The target was gp17, a tail completion protein from Wohlfahrtiimonas chitiniclastica. The site addressed by the binder, an antibody Fv, spanned helices, strands and loops near the target's C-terminus. Every structure and outcome here was computed, and none was measured.

Target sequence: MNQLIFNLFYQDDELKKLLTHKGMPQIFSGGLAPLDGALPYVTWQIISKVPTQTMGNQTKNNRSRIQFDIYSSDERQALQIQKLFNQRLERIGYVLRSAGPMREPETKHYRISQDVSFITGDLYE

Starting antibody, numbered sequentially along each chain: VH: QVQLQQWGAGLLKPSETLSLTCAVYGGSVTSGFWSWIRQPPGKGLEWIGEITRSLAIYYNPSLKSRVTMSVDTSKNQFSLKVSSVTAADTAVYFCARINLEMRGMDVWGKGTTVTVSS VL: QSVLTQPPSASGTPGQRVSISCSGSSSEVGVLNVWWYQQLPGTAPKLLIFFNNNRPSGVPDRFSGSKSGTSASLAISGLRSEDEADYYCAALLFSLSAHVFGTGTKVTVL

A model of the two together, with the target as the first chain:
């Protein structure tokens, strides 16, 4: 899972440029954030893992529901990251829900929150 | 049921541009993923590229500099161009649909034989 | 260049079980899911297996797939003369940038 999420963002040159700070990827699991407060960054967390079956055949599809949050000081940059990510995602999954850009009251940064489902045969994490 | 009909010039000289078209019936070109695949005589399958539902395009890195794929939504068609062809581009070329649930190529065109002469 | 390696040929008599391997190297990281295609002589390929071990509607249950790590296998049980064809595995690379087909396996029914 961690490597798949890294590849969604970091194997695309535009996303890599946007999400690199001082040579470091700005992609974090759970409630983590950059220690130096750098923007933009993305967080991810697993919400659920659900096996899926289809009728009429021995079909077994596994789905992971993952929440992604995109943080930026710039609303347009947050939307740009969302667009590029969604283009990458559509080959392996679906956006289930999207919210934002929302302006955080304390920091005044923008946040986009998306719930994503990955359709993979044997890939859990 | 989606069906694919493909056509294009079958005989080319070296340095010409190969141009193939695939028409989609029983579905919309904007609601699916579409691919081109080729097979040289007596050899295996080679993936050329794919157009996604969002109209993003992905190419085989070994062909990327010479290949262009496009969509014509008004005609419900997608197309392949291969520039600067050589004898190595001689193959049967297939268009295909990538099924959204199976993520596999479940509908194929009948193929177009392309020969690049000397 | 990423390569999925298959044996060039496999054979059996009617009723036997034939297995075809499909393997990627560790340098081709990203072979997560495998598809299998059957190509009868003179025809376009047909989707046989998706997501490692699932059959589309209309594919007989004597075709089965399995996967372990970066290696996958297609098995044909109860081999029949109409199974004489070329078989290709395929995968989406882990970089999510490209699909790749295997080198292909010609199955002969003796």
């Amino acid at each position: 899972m961690n490597q798949l999420i890294f590849n969604l963002f970091y194997q695309d040159d535009e996303l890599k440029k946007l999400l690199t700070h001082k040579g470091m990827p700005q992609i974090f699991s759970g409630g983590l954030a950059p220690l130096d407060g750098a923007l933009p960054y993305v967080t991810w967390q697993i919400i659920s893992k659900v096996p899926t079956q289809t009728m009429g055949n021995q079909t077994k599809n596994n789905r992971s529901r993952i929440q992604f949050d995109i943080y930026s000081s710039d609303e347009r940059q947050a939307l740009q990251i969302q667009k590029l990510f969604n283009q990458r995602l559509e080959r392996i999954g679906y956006v289930l829900r999207s919210a934002g850009p929302m302006r955080e009251p304390e920091t005044k940064h923008y946040r986009i929150s998306q719930d994503v489902s990955f359709i993979t045969g044997d890939l859990y994490e | 049921q989606v069906q694919l009909q493909q056509w294009g010039a079958g005989l080319l000289k070296p340095s010409e541009t190969l141009s193939l078209t695939c028409a989609v019936y029983g579905g919309s070109v904007t609601s699916g993923f579409w691919s081109w695949i080729r097979q040289p005589p007596g050899k295996g399958l080679e993936w050329i590229g794919e157009i996604t539902r969002s109209l993003a395009i992905y190419y085989n890195p070994s062909l990327k500099s010479r290949v262009t794929m496009s969509v014509d939504t008004s005609k419900n068609q997608f197309s392949l161009k291969v520039s600067s062809v050589t004898a190595a581009d001689t193959a049967v070329y297939f268009c295909a649909r990538i099924n959204l649930e199976m993520r596999g190529m479940d509908v194929w065109g009948k193929g177009t034989t392309v020969t690049v002469s000397s | 260049q990423s390569v999925l390696t298959q044996p060039p040929s496999a054979s059996g008599t009617p009723g036997q079980r034939v297995s075809i391997s499909c393997s990627g190297s560790s340098s081709e990281v990203g072979v997560l899911n495998v598809w299998w295609y059957q190509q009868l002589p003179g025809t376009a390929p047909k989707l046989l297996i998706f997501f490692n071990n699932n059959r589309p509607s209309g594919v007989p249950d004597r075709f089965s797939g399995s996967k372990s790590g970066t290696s996958a296998s297609l098995a044909i049980s109860g081999l029949r003369s109409e199974d004489e064809a070329d078989y290709y595995c395929a995968a989406l690379l882990f970089s999510l940038s490209a699909h790749v087909f295997g080198t292909g396996t010609k199955v002969t029914v003796l």

At the start, the heavy chain gathered around target Glu90 and Arg91, with heavy-chain Glu50 forming a salt bridge to the arginine. The light chain reached from target Leu4, Asn7 and Leu8 across to Asn61 and Ile119.

## Trial 1: Two rings and a leucine

Heavy-chain tyrosine 58 went to leucine, light-chain leucine 92 to glutamate and light-chain phenylalanine 94 to serine. The tyrosine had touched target Arg91 and hydrogen-bonded to the Gln87 backbone. The leucine had grazed target Arg91 and Ile92, and the phenylalanine had met Gln3 and Asn7.

Predicted binding was much weaker. No reliable pose emerged, though losing two aromatic rings probably cost packing.

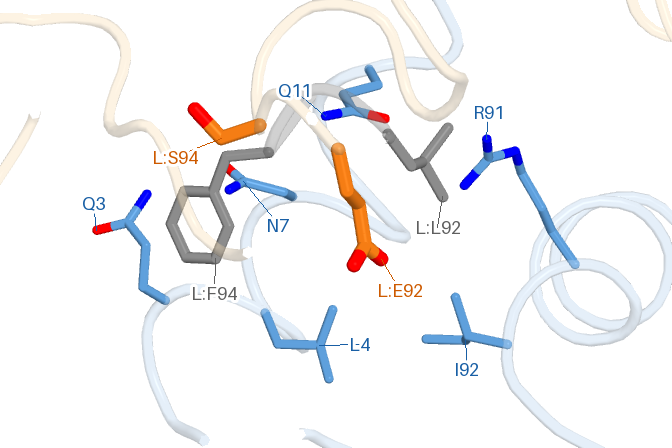
Light-chain phenylalanine 94 to serine and leucine 92 to glutamate, with old side chains gray, new ones orange, and target residues including Asn7 and Arg91 blue. The close-ups each come from a single predicted structure, whose polar contacts are dashed; a bond that most other predictions lack is treated as absent in the text.

## Trial 2: Around CDR-L3

In the light chain, phenylalanine 50 went to methionine, leucine 92 to aspartate, phenylalanine 94 to serine and alanine 98 to tyrosine. Only Phe94 had made firm contact, with target Gln3 and Asn7.

The set was expected to reduce affinity. The antibody shifted, Ser94 moved to target Arg91, and Asp92 found no steady partner. Light-chain Leu96 left target Leu4 and Ile92, suggesting that a more polar loop suited this hydrophobic patch poorly.

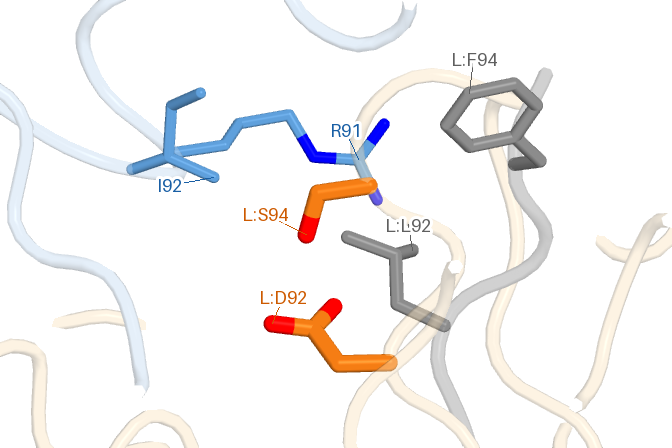
Light-chain phenylalanine 94 to serine and leucine 92 to aspartate near target Arg91 and Ile92, with the old binder overlaid on the new pose.

## Trial 3: A charge reversal

Heavy-chain arginine 103 changed to glutamate, alongside light-chain asparagine 33 to tyrosine, serine 95 to threonine and leucine 96 to glutamate. The originals had hydrogen-bonded to target Glu90, Gly121, Arg88 and Arg91 respectively, and Leu96 had also nestled against target Leu4, Leu8 and Ile92.

Predicted binding became far weaker, with no dependable pose. Placing acids beside target Glu90 and the hydrophobic patch may have been responsible.

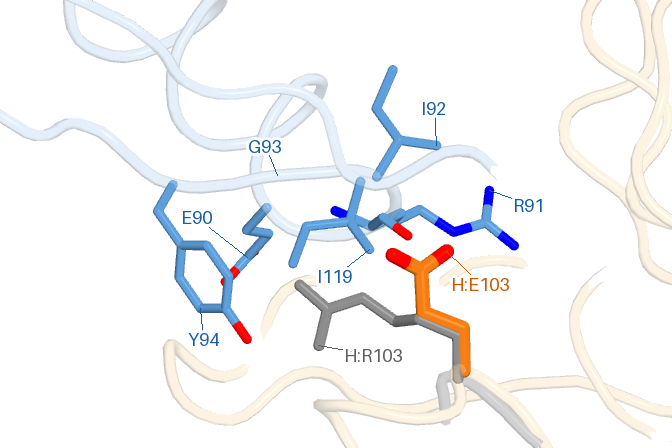
Heavy-chain arginine 103 to glutamate, overlaid on the earlier pose near target Glu90, Ile92 and Ile119.

## Trial 4: Around target Arg91

The mutations were heavy-chain glutamate 50 to aspartate, threonine 52 to isoleucine and tyrosine 58 to leucine, plus light-chain leucine 96 to asparagine. All four originals had contacted target Arg91, and Thr52 had hydrogen-bonded to target Glu90.

Together they were expected to reduce affinity sharply, and the complex could not be placed confidently. Aspartate's shorter reach and isoleucine's lack of a hydroxyl were plausible contributors.

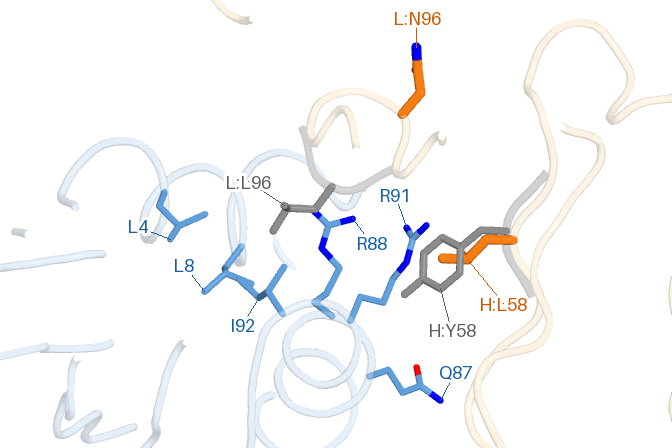
Light-chain leucine 96 to asparagine and heavy-chain tyrosine 58 to leucine, overlaid on the earlier pose near target Leu4, Leu8 and Arg91.

## Trial 5: Adding a hydroxyl

Heavy-chain phenylalanine 33, which had rested on target Glu90 and Arg91, was mutated to tyrosine.

Predicted binding was weaker. Tyr33 hydrogen-bonded to Glu90, but the pose moved and the light chain lost contacts with target Gln3, Asn7 and Arg88. Accommodating the longer side chain apparently cost more than its bonds returned.

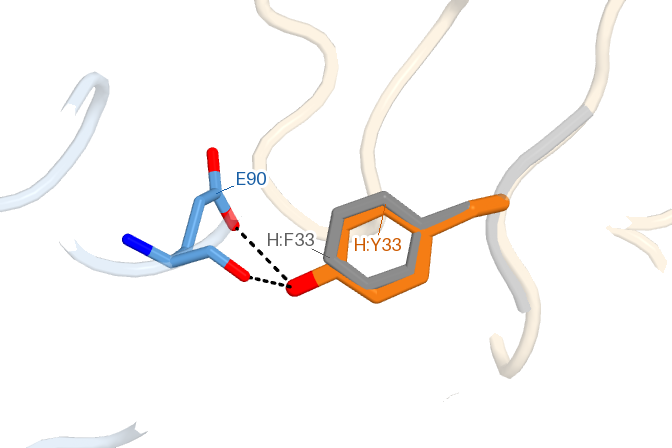
Heavy-chain phenylalanine 33 to tyrosine beside target Glu90, with the old binder overlaid on the new pose.

## Trial 6: Removing a hydroxyl

Still on the starting design, heavy-chain tyrosine 58 went to phenylalanine. It had lain against target Arg91 and bonded to the Gln87 backbone.

Predicted binding was stronger, making this the best design so far. Phe58 gave up the hydrogen bond and packed against both target Arg88 and Arg91, while light-chain Val31 reached target Leu123. Without its hydroxyl, the ring may have settled more comfortably against the arginines.

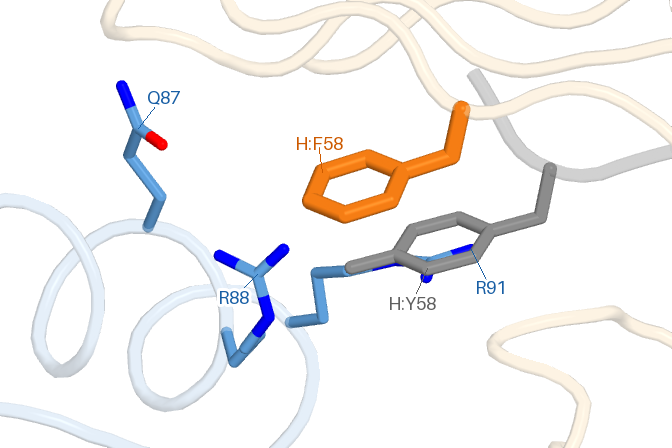
Heavy-chain tyrosine 58 to phenylalanine beside target Gln87, Arg88 and Arg91.

## Trial 7: Three loops

With Phe58 carried forward, heavy-chain valine 29 went to isoleucine, light-chain asparagine 33 to aspartate and light-chain phenylalanine 94 to proline. The valine had made no steady contact, the asparagine had bonded to the backbone of target Ile119 and Gly121, and the phenylalanine had covered Leu4, Asn7 and Ile92.

This combination was expected to reduce affinity. In a shifted pose, Asp33 kept only the Gly121 bond and Pro94 lay on target Asn7 and Leu8. Light-chain contacts lost at target Asn61 and Leu123 may have mattered.

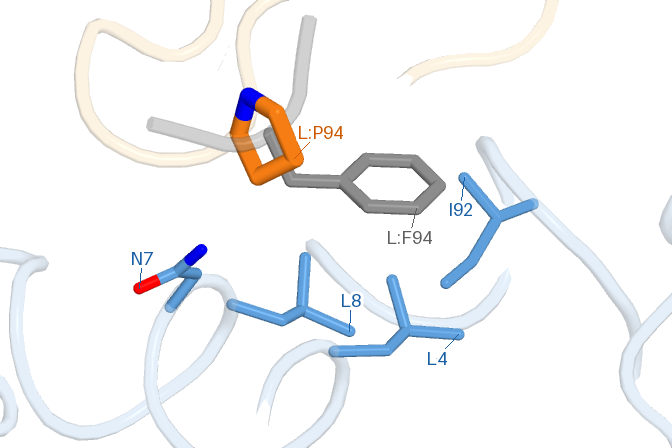
Light-chain phenylalanine 94 to proline near target Leu4, Asn7, Leu8 and Ile92.

## Trial 8: Ring to branched chain

The only mutation was heavy-chain phenylalanine 58 to leucine, replacing the ring that lay against target Arg88 and Arg91.

Predicted binding was far weaker. Leu58 retained Arg91 but lost Arg88, suggesting that the arginines favored a broad aromatic face. The same mutation could have contributed in trials 1 and 4.

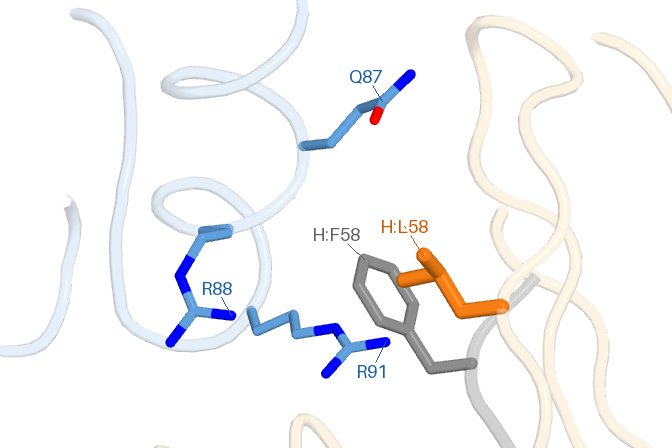
Heavy-chain phenylalanine 58 to leucine beside target Gln87, Arg88 and Arg91.

## Trial 9: Three phenylalanines and an acid

Heavy-chain phenylalanine 58 to tyrosine and glutamate 101 to aspartate joined light-chain phenylalanine 51 to tyrosine and phenylalanine 94 to proline. On the target, Phe58 had met Arg88 and Arg91, Glu101 had brushed Tyr94, Phe51 had contacted Asn61 and Ile119, and Phe94 had covered the Leu4 patch.

The result was weaker predicted binding. Tyr58 lost target Arg88, Asp101 had no steady partner, Tyr51 kept its predecessor's contacts, and the Pro94 backbone bonded to target Asn7. Given trial 6, restoring Tyr58 was a likely cost.

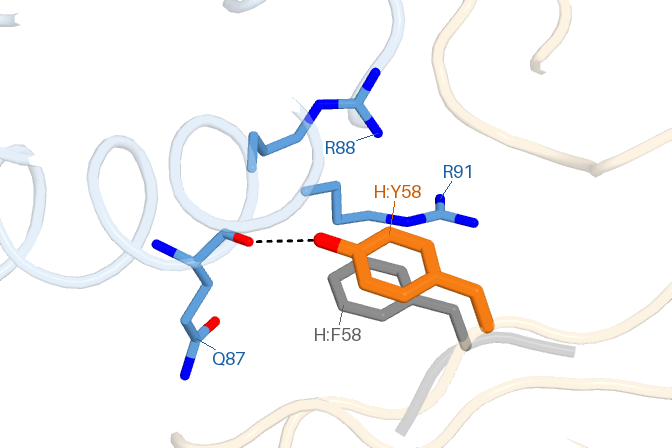
Heavy-chain phenylalanine 58 to tyrosine beside target Gln87, Arg88 and Arg91.

## Trial 10: Both CDR1 loops and a proline

Heavy-chain phenylalanine 33 went to leucine, with light-chain valine 31 to threonine, asparagine 33 to phenylalanine and phenylalanine 94 to proline. Their target partners had been, in order, Glu90 and Arg91, Leu123, Ile119 through Gly121, and the Leu4 patch.

These mutations were expected to reduce affinity. Leu33 and Thr31 hardly reached the target, and the Pro94 backbone bonded to target Asn7. Light-chain Phe33 packed broadly but lacked asparagine's hydrogen bonds, and nearby bonds to target Asn61 vanished. The added packing perhaps fell short of those losses.

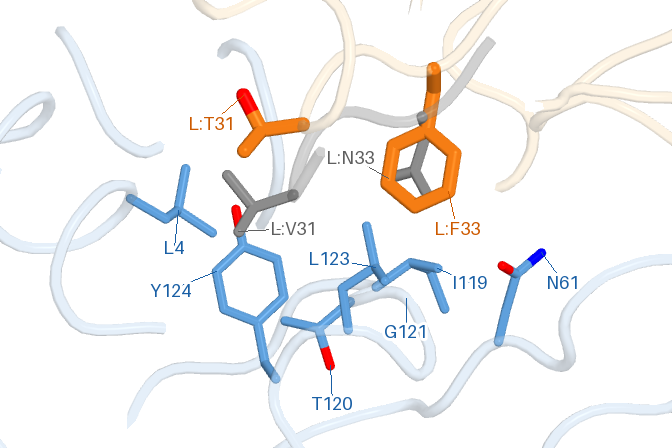
Light-chain asparagine 33 to phenylalanine and valine 31 to threonine near target Asn61, Ile119, Gly121 and Leu123.

## Trial 11: Redistributing the rings

Heavy-chain glutamate 101 to aspartate came with light-chain phenylalanine 51 to leucine, leucine 92 to phenylalanine and phenylalanine 94 to proline. On the target, Glu101 had grazed Tyr94, Phe51 had met Asn61 and Ile119, Leu92 had touched Arg91, and Phe94 had covered Leu4, Asn7 and Ile92.

The set was expected to enhance affinity and became the best design so far. Phe92 spanned target Leu8, Arg91 and Ile92, while Pro94 fitted against Leu4, Asn7 and Leu8. Asp101 hydrogen-bonded to target Tyr94, and Leu51 preserved the earlier contacts. Because Pro94 and Asp101 had also appeared in weaker predictions, fuller hydrophobic packing by Phe92 was an appealing explanation, though no trial isolated it.

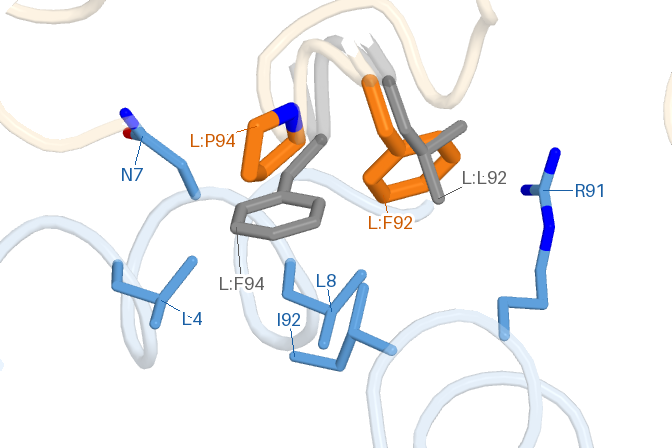
Light-chain phenylalanine 94 to proline and leucine 92 to phenylalanine near target Leu4, Leu8, Arg91 and Ile92.

## Trial 12: An amide, a methyl and an acid

On that new background, heavy-chain phenylalanine 33 went to asparagine, light-chain glycine 30 to alanine and light-chain asparagine 33 to aspartate. The ring had rested on target Glu90 and Arg91, the glycine had no steady partner, and the asparagine had bonded to target Ile119 and Gly121.

Predicted binding was stronger, and all three were kept. The pose shifted, with heavy-chain Asn33 and Arg53 bonding to the target's Glu90 backbone as heavy-chain Arg103 left it. Light-chain Asp33 held target Gly121 and touched Tyr124, while Ala30 made no lasting contact. A compact polar residue may have suited Glu90 better than trial 5's bulky tyrosine, but the credit could not be divided.

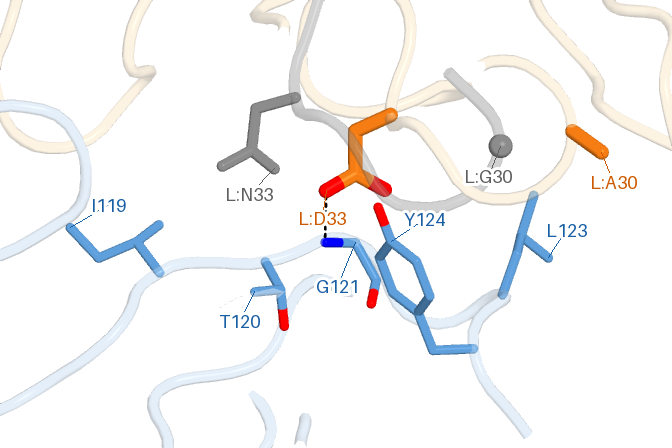
Light-chain asparagine 33 to aspartate and glycine 30 to alanine near target Ile119, Gly121 and Tyr124.

## Trial 13: Side-chain lengths

Heavy-chain threonine 52 to serine and arginine 103 to glycine accompanied light-chain asparagine 52 to glycine and proline 94 to methionine. On the target, Thr52 had held Glu90 and Arg91, Arg103 had lain along Ile92 and Ile119, Asn52 had skimmed Gly121 and Leu123, and Pro94 had covered the Leu4 patch.

Much weaker predicted binding followed, without a trustworthy pose. Removing the arginine's packing and loosening several loops were possible causes.

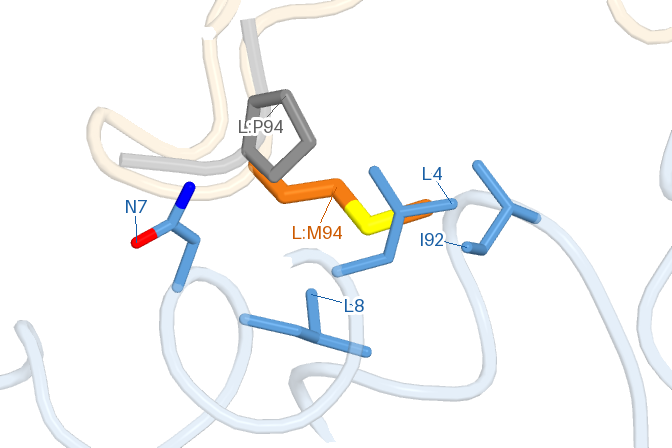
Light-chain proline 94 to methionine with target Leu4, Asn7, Leu8 and Ile92.

## Trial 14: Hydrophobic CDR1 residues

Heavy-chain valine 29 went to isoleucine, heavy-chain asparagine 33 to leucine and light-chain aspartate 33 to phenylalanine. The valine had lacked steady contact, while the other two had bonded to the target backbone at Glu90 and Gly121.

This was expected to reduce affinity greatly. Ile29 stayed unengaged, Leu33 only brushed the target, and Phe33 packed as in trial 10. Both backbone bonds disappeared, as did a salt bridge from heavy-chain Asp101 to target Arg63, probably outweighing the new packing.

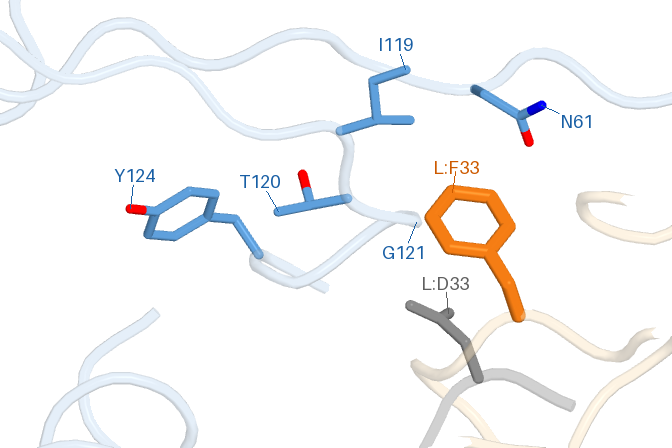
Light-chain aspartate 33 to phenylalanine near target Asn61, Ile119, Gly121 and Tyr124.

## Trial 15: Across the light chain

Light-chain leucine 32 went to valine, asparagine 54 to leucine and phenylalanine 92 to glutamate. On the target, Leu32 had grazed Tyr124, Asn54 had hydrogen-bonded to Asn61, and Phe92 had covered Leu8, Arg91 and Ile92.

Predicted binding was far weaker, and no pose was convincing. Despite the nearby arginine, a carboxylate probably fitted poorly among the target's hydrophobic residues, consistent with trials 1 and 2.

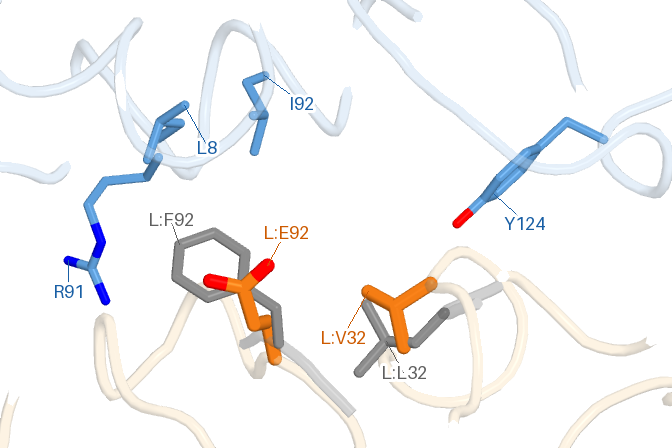
Light-chain phenylalanine 92 to glutamate and leucine 32 to valine, overlaid on the earlier pose near target Leu8, Arg91, Ile92 and Tyr124.

## What the predictions favored

The best design overall came from trial 12, with far stronger predicted binding than the start. It carried heavy-chain Asn33, Phe58 and Asp101, and light-chain Ala30, Asp33, Leu51, Phe92 and Pro94.

Final sequence: VH: QVQLQQWGAGLLKPSETLSLTCAVYGGSVTSGNWSWIRQPPGKGLEWIGEITRSLAIFYNPSLKSRVTMSVDTSKNQFSLKVSSVTAADTAVYFCARINLDMRGMDVWGKGTTVTVSS VL: QSVLTQPPSASGTPGQRVSISCSGSSSEVAVLDVWWYQQLPGTAPKLLIFLNNNRPSGVPDRFSGSKSGTSASLAISGLRSEDEADYYCAAFLPSLSAHVFGTGTKVTVL

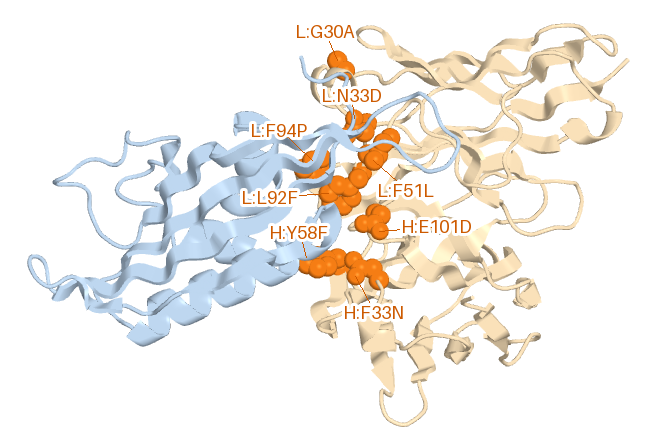
The whole final complex, with the target pale blue, the antibody pale orange and side chains that differ from the start as orange spheres.

The predictions favored an interface centered on target Glu90 and Arg91. The clearest preference was for phenylalanine at heavy-chain 58, against target Arg88 and Arg91, ahead of tyrosine and far ahead of leucine. Around it, the best design kept the heavy-chain Glu50 salt bridge and offered target Glu90 small hydrogen-bonding partners at heavy-chain 33, 52 and 54. Tyrosine at heavy-chain 33 was disfavored despite its hydrogen bonds.

Other preferences came from combined mutations and were less certain. Target Leu4, Leu8 and Ile92 favored nonpolar cover, supplied by light-chain Phe92 together with Pro94. The stretch around target Ile119 and Gly121 suited the long heavy-chain Arg103 and a small polar residue at light-chain 33, while heavy-chain Asp101 paired with target Arg63. The predictions argued against acids at light-chain 92, polar replacements for light-chain Leu96, and trading the backbone hydrogen bonds at either chain's position 33 for hydrophobic bulk.